Minibinder substitutions against a possible DnaJ central domain

The target is a possible DnaJ central domain (4 repeats) from Prochlorococcus.

Target sequence: MNIQELKVNYKKLLNKAAKANGRKETVSYLNRAAKIKSKIYSNTKVNCFRCNGAGFLRISLDETKTCLSCYGKGFLVKEIQQV

Starting binder sequence: NSSSKASKADIRRVMKLAFKLMAKLVDGEASEKDEKELAEAAKGMSPEAQGYISMLRNIPSGNSPSKIDMLERLAYHLAAMSPD

Predicted complex (target, then binder):
Amino acid sequence: MNIQELKVNYKKLLNKAAKANGRKETVSYLNRAAKIKSKIYSNTKVNCFRCNGAGFLRISLDETKTCLSCYGKGFLVKEIQQV
Amino acid sequence: NSSSKASKADIRRVMKLAFKLMAKLVDGEASEKDEKELAEAAKGMSPEAQGYISMLRNIPSGNSPSKIDMLERLAYHLAAMSPD
Repeated sequence: MNIQELKVNYKKLLNKAAKANGRKETVSYLNRAAKIKSKIYSNTKVNCFRCNGAGFLRISLDETKTCLSCYGKGFLVKEIQQV
Repeated sequence: NSSSKASKADIRRVMKLAFKLMAKLVDGEASEKDEKELAEAAKGMSPEAQGYISMLRNIPSGNSPSKIDMLERLAYHLAAMSPD
């Protein structure tokens, strides 16, 4: 499925979530939309340059801190914005 | 107690505006006006909802997919606020 078809399906699922009756139906559409969003941006994920994919920084043998460059994710999403 | 309670109509309106912004972000067409409209509609909602909107303001300008991540979190929160 190409990127344009993914965007169309994403927007269709959001529209269905907006029209849903009740929490259970709304969340169901949101879950499906979130999976499509992950596919749309799968090619834009890069390893976080700070933690190199770990999501944390090792301070010592017994101490780690959450990587704030990626907020613990281990990856960054390439920004779509212009200069 | 009544000042903190969001109505079903208020929740639905904010949710529609969030989905509109998410759709525009995916297409690279979102604007500051869209973000302001959402923020105005969400005034007086829960501290968690206000937190997500504040995080949108801290993401670098433009059509960043990170903004979509925050809007998804807001949408799940709004869905949980709906009476069922």

All structures and outcomes here are model predictions, and none has been checked by experiment.

The first step is K16→R, in helix 1 of the binder, and it ranks level with the starting design. K16 only grazes the target's A18, and the arginine finds no lasting partner. The positive charge is kept at a position that seems to do little for the interface. The starting design remains the running best.

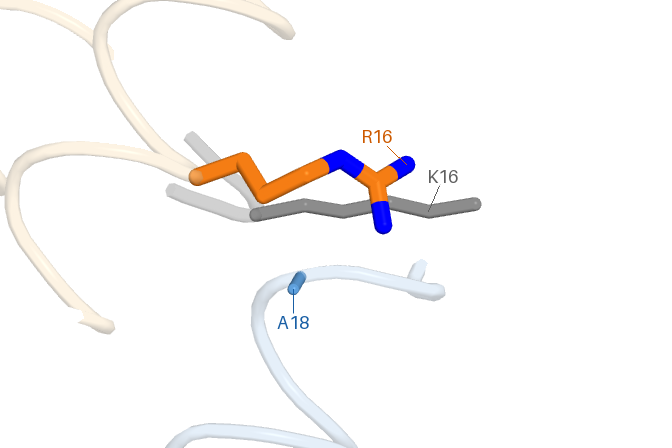
K16→R near target A18, with the old side chain in gray, the new one in orange and the target in blue. In every panel, a dashed line is a polar contact in that particular model; the discussion ignores those that don't recur across predictions.

The next step, K16→L + A23→R, also leaves predicted affinity about where it was. The leucine rests against target A18. The arginine keeps the alanine's contact with target K11, extends to L14 and hydrogen bonds to N15. Elsewhere, binder E72 gains a hydrogen bond to target Y10. These additions bring no net benefit, perhaps because fixing a flexible, positive side chain beside a lysine has its own cost. Neither substitution is kept.

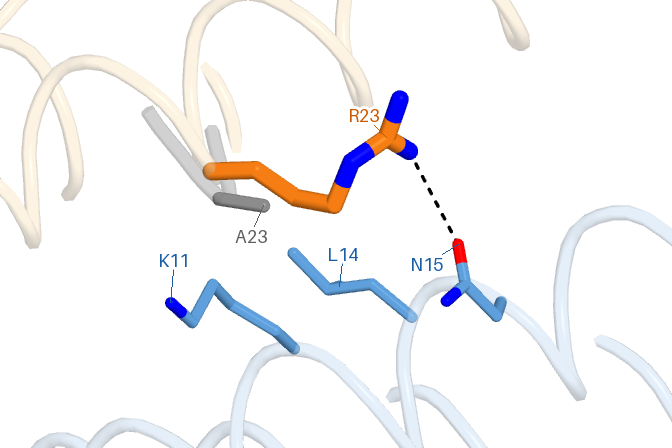
A23→R with target K11, L14 and N15.

With V26→Q + E72→K, the design ranks far worse, and the model can no longer place it on the target with confidence. In the running best, V26 of helix 1 lies against target K7 and Y10 and makes a backbone hydrogen bond to K7, while E72 of helix 4 forms a salt bridge with target K37. Glutamine puts a polar group into a packing position, and lysine turns an attraction into a likely repulsion. Either could explain the loss, and both are dropped.

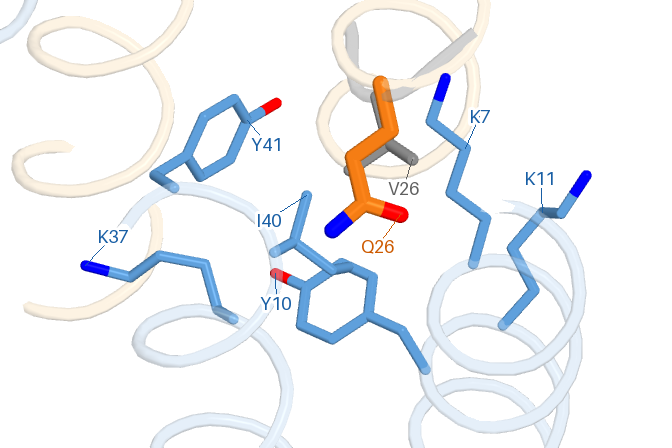
V26→Q, with the variant laid onto the earlier design's pose, beside target K7, Y10, K11, K37, I40 and Y41.

F19→W + E72→I scores far below the running best, again without a reliable pose. Binder F19 covers a hydrophobic patch formed by target L14, A17, A18 and L30, where tryptophan may be too bulky. Isoleucine cannot keep the salt bridge to target K37. This step and the previous one both remove E72, which suggests the acid matters, although each also changes a packing residue. The pair is discarded.

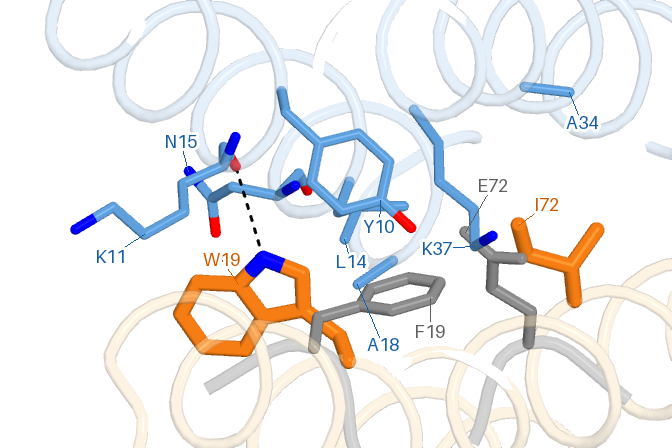
F19→W + E72→I with target Y10, K11, L14, N15, A18, A34 and K37.

For M22→H + D27→N, both in helix 1, predicted affinity decreases sharply and the binder's placement becomes uncertain. M22 normally nestles against target Y10 and L14, and D27 pairs with the charge of target K11. Histidine is more polar and less pliable than methionine, and asparagine has the shape of aspartate without its charge. The variant plausibly weakens the packing and the charge pairing together, so the starting design stays.

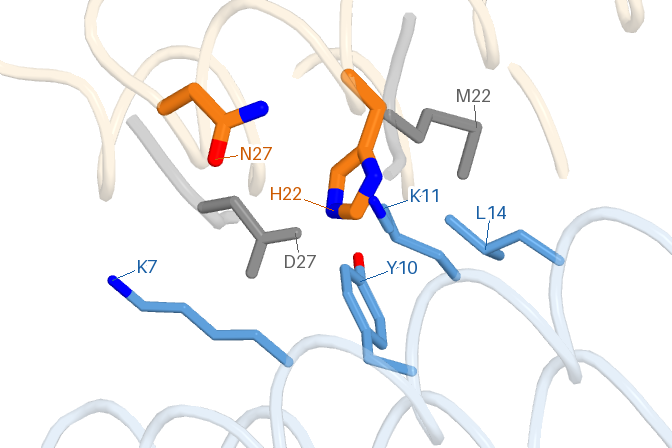
M22→H + D27→N with target K7, Y10, K11 and L14.

In helix 4, R73→D + A75→I comes out even in the prediction. Binder R73 sits close to the like charge of target K73, and the aspartate removes that opposition but makes only glancing contact with the lysine. The isoleucine meets target L30, as the alanine already does, while binder Y76 loses its hydrogen bond to the backbone of target N31. Small gains and losses may cancel, and neither substitution is carried forward.

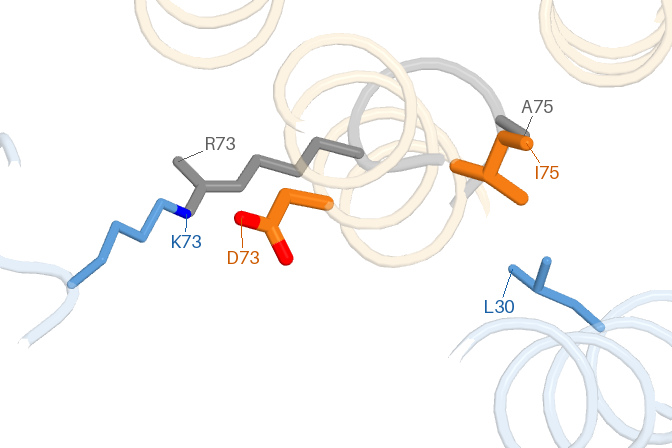
R73→D + A75→I with target L30 and K73.

S82→L, in the binder's C-terminal loop, is predicted to bind more tightly. The serine has no stable contact, whereas the leucine lies against target R23 and T26. Its neighbor P83 also gains a backbone-to-backbone hydrogen bond with R23. The aliphatic stem of an arginine and the methyl group of a threonine offer a nonpolar surface, and leucine probably uses it to anchor the tail. This single substitution accounts for the gain, and the variant becomes the running best.

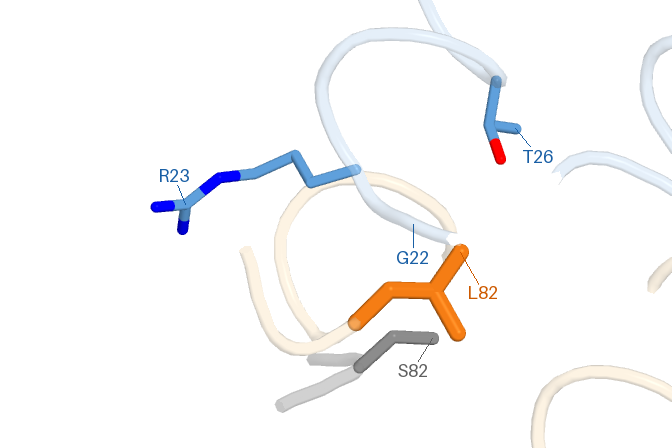
S82→L with target G22, R23 and T26.

Y76→Q + A79→D, in helix 4, comes out behind in the prediction. The tyrosine packs against target L30 and hydrogen bonds to N31 and to the backbone of both residues, but the glutamine only brushes them. The aspartate touches target R23, T26 and V27, where alanine touches T26 alone, yet forms no salt bridge with the arginine. Binder A75 also loses contact with target L30, and L82 with R23. Losing the ring and placing a charge against valine could both contribute, and the pair is dropped.

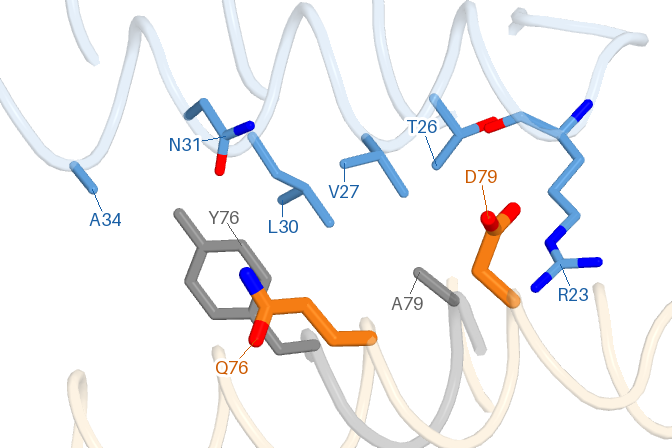
Y76→Q + A79→D with target R23, T26, V27, L30, N31 and A34.

A18→S, in the binder's helix 1, makes no real difference to the ranking. Neither side chain engages the target. Binder P65 loses contact with target E79, and binder A80 loses a backbone hydrogen bond to target R23, which suggests that these contacts can come and go at little cost. The alanine stays.

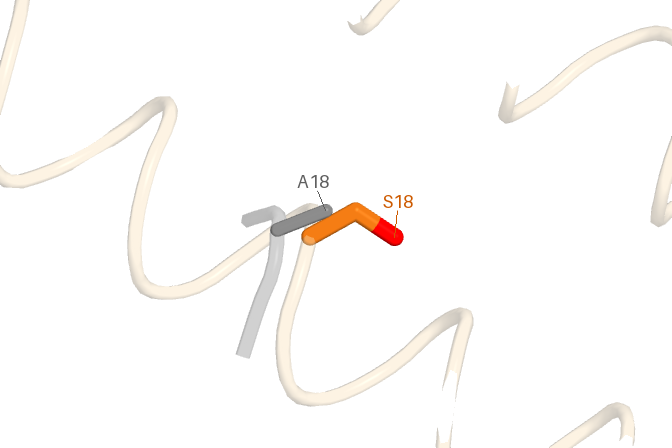
Binder A18→S, with no target residue close enough to be drawn.

The step P65→V + L82→Q scores about the same as the running best. In helix 4, the valine keeps the proline's contacts with target Y41 and V77 but not E79. The glutamine lies along target G22 and R23 and hydrogen bonds to T26. Position 82 may therefore accept a polar side chain that is long enough to reach the surface, although the valine could be masking a difference. Neither is adopted.

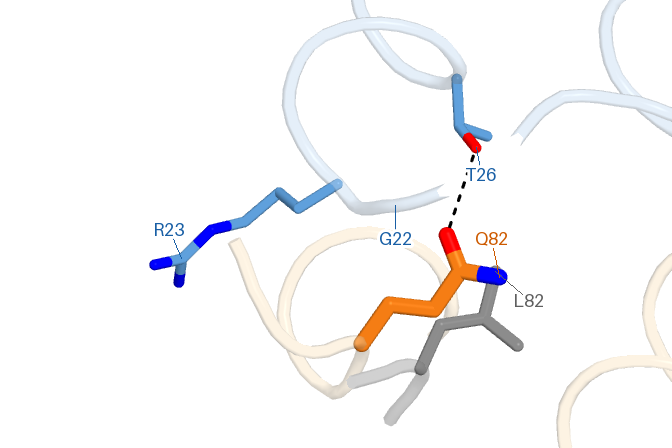
L82→Q with target G22, R23 and T26.

With F19→L + P65→R, predicted affinity increases. The leucine still covers target L14, A17 and A18 but no longer reaches L30. The arginine keeps the contact with target Y41, gives up V77 and E79, and brings its charge close to the like charge of K37. Binder V26 gains contact with target K11, and M22 loses contact with Y10. These contacts do not readily explain the improvement. Leucine may fit the patch more comfortably, or replacing proline may favor helix 4, but neither substitution is tested alone. Both join L82 in the new running best.

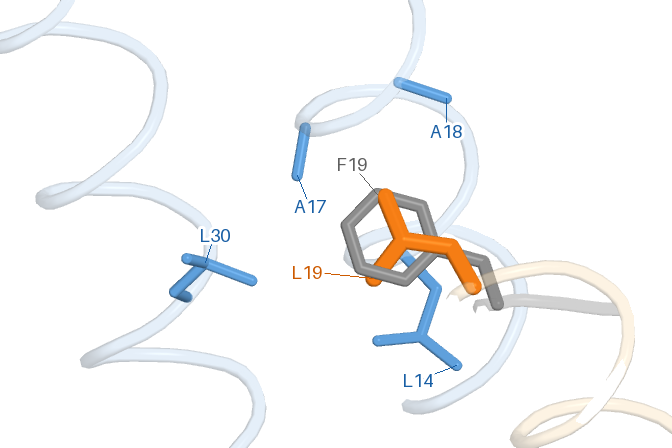
F19→L with target L14, A17, A18 and L30.

At the binder's C-terminus, D84→N ranks alongside the running best. The aspartate's salt bridge with target R23 gives way to a contact between the asparagine and target K24. A charge pair at the end of a chain is probably exposed and mobile, which would explain why it is so easily spared. D84 is retained.

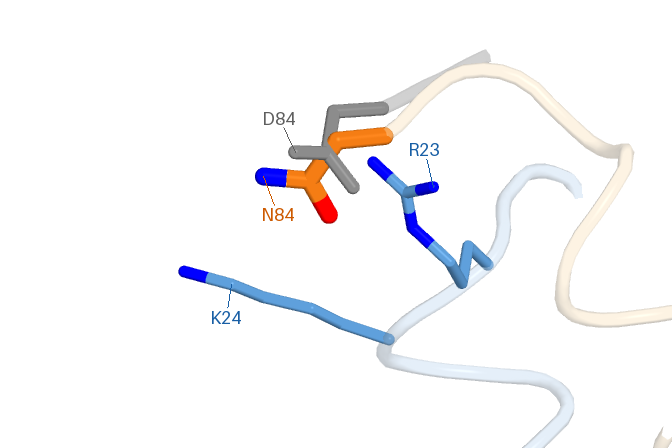
D84→N with target R23 and K24.

D27→E leaves predicted affinity essentially unchanged. The glutamate preserves the salt bridge with target K11 and also lies against that lysine. This position in helix 1 appears to accept an acid of either length, with no evident reward for the added packing. The running best keeps its aspartate.

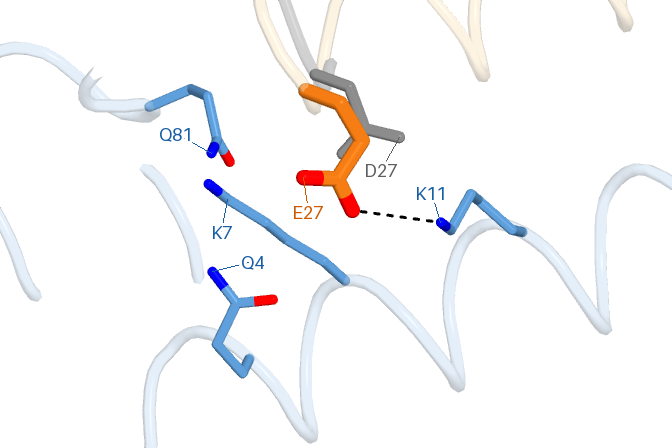
D27→E with target Q4, K7, K11 and Q81.

K16→Y + I68→V comes out neither ahead nor behind in the prediction. Like the lysine, the tyrosine only skims target A18, in keeping with the tolerance position 16 has shown so far. In helix 4, the shorter valine holds on to target K37 but loses the isoleucine's contact with Y41, apparently at little cost. The pair is not kept.

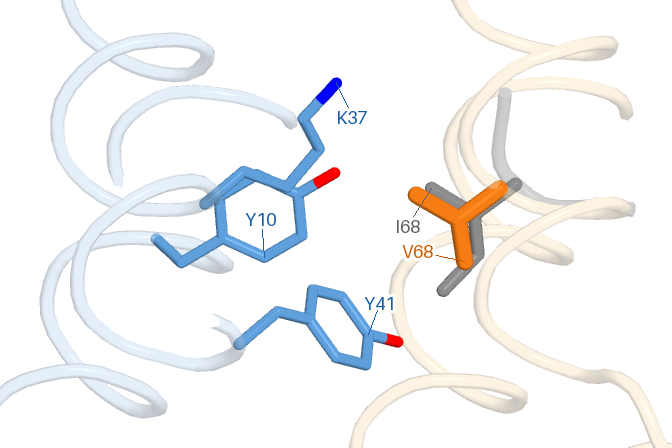
I68→V with target Y10, K37 and Y41.

M22→K + A23→D is predicted to bind more weakly. The lysine still touches target L14 and adds a hydrogen bond to Y10. The aspartate sits against target K11, as the alanine does, without forming a salt bridge. Two nonpolar residues of helix 1 have become charged, and the likely cost of stripping water from them may outweigh the new hydrogen bond. Since arginine at 23 was tolerated earlier, charge alone need not be the problem there. Both substitutions are dropped.

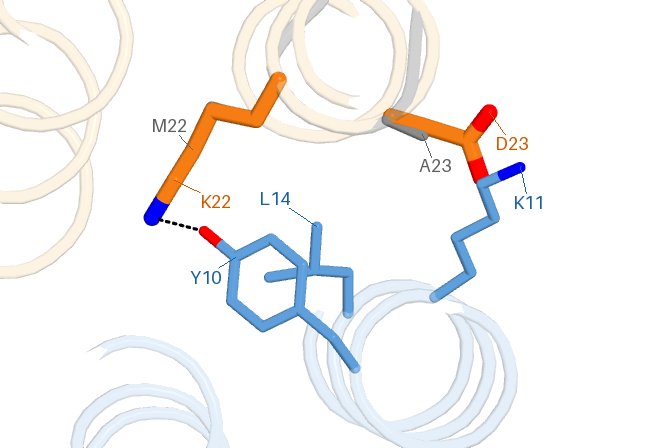
M22→K + A23→D, with the old binder laid onto the new pose, beside target Y10, K11 and L14.

N58→A, in the binder's helix 3, has no appreciable effect on predicted affinity. Neither residue keeps up a contact with the target, so trading an amide for a methyl group has little to act on. The running best is unchanged.

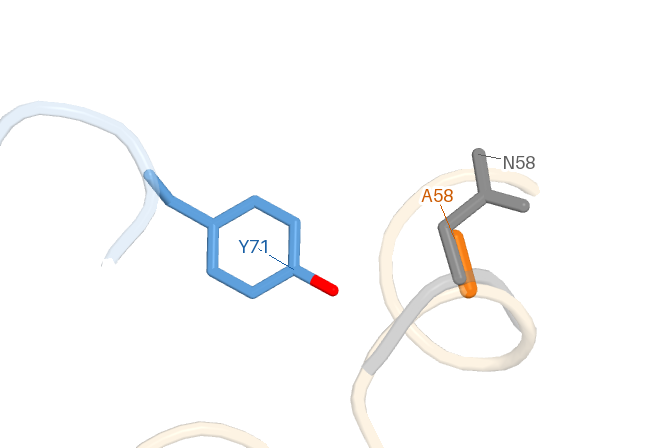
N58→A, with the old binder laid onto the new pose, near target Y71.

The step I53→V + G62→S ties with the running best in the prediction. Binder position 53 is in helix 3 and position 62 is in a loop, and neither engages the target before or after. Both substitutions are modest and seem to be absorbed by the fold. They are not carried forward.

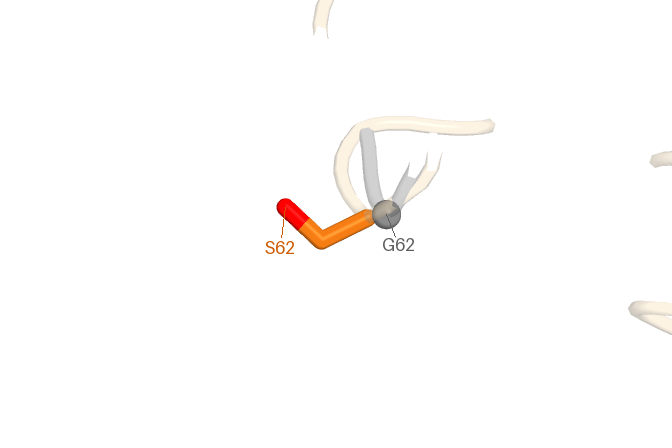
G62→S, with the old binder laid onto the new pose and no target residue close enough to be drawn.

K5→G + D84→N scores on a par with the running best. Position 5, in the binder's N-terminal loop, has no lasting target contact as lysine or glycine. This time the asparagine at 84 hydrogen bonds to target R23 in place of the salt bridge, again suggesting that this side chain's charge is dispensable. Neither substitution is kept.

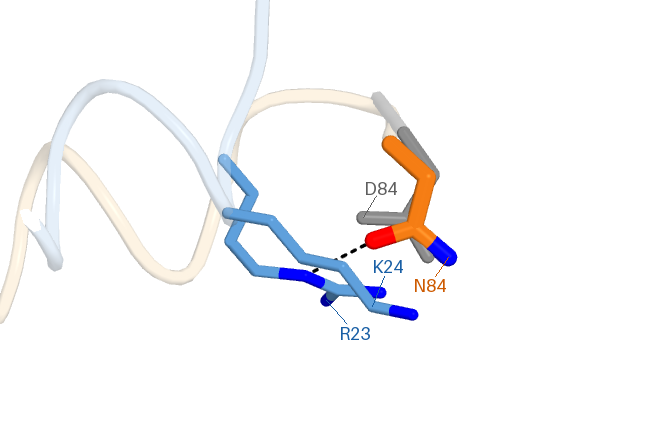
D84→N with target R23 and K24.

The best design overall carries F19→L + P65→R + S82→L. It ranks better than the starting design, and its interface is predicted with confidence.

Final binder sequence: NSSSKASKADIRRVMKLALKLMAKLVDGEASEKDEKELAEAAKGMSPEAQGYISMLRNIPSGNSRSKIDMLERLAYHLAAMLPD

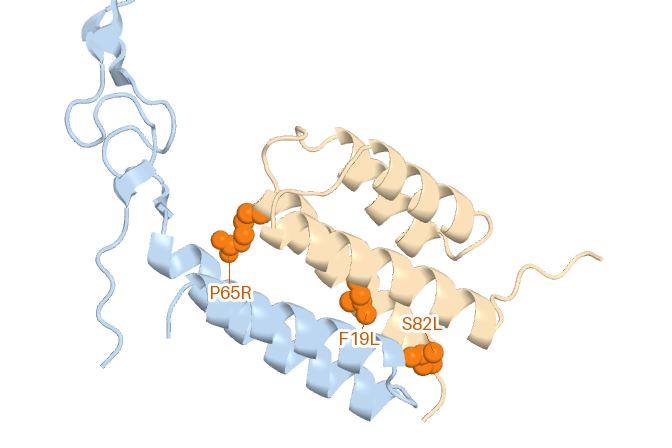
The final complex, with the target in pale blue, the binder in pale orange and the side chains that differ from the start as orange spheres.

The predictions favor a binder that lays nonpolar side chains from helices 1 and 4 along the target's helices and meets the nearby lysines with acids. In helix 1, that means leucine at 19 on target L14, A17 and A18, methionine at 22 on L14, valine at 26 against K7 and Y10, and either acid at 27 for K11. In helix 4, it means keeping E72 opposite target K37, the Y76 ring on L30 and N31, and a small nonpolar residue at 79 on T26. The clearest single gain comes from leucine at 82, which reaches target R23 and T26, and glutamine may serve there too. Arginine at 65 is favored in company with L19, for reasons that remain unclear.

The predictions disfavor polar or charged replacements at 22, 26 and 79, tryptophan at 19, aspartate at 23, loss of the ring at 76 and loss of the acids at 27 or 72. Each of these warnings comes from a paired substitution, so individual blame is uncertain. Changes at binder positions 16 and 84, or away from the interface, make little predicted difference, and an added contact does not by itself mean a better design.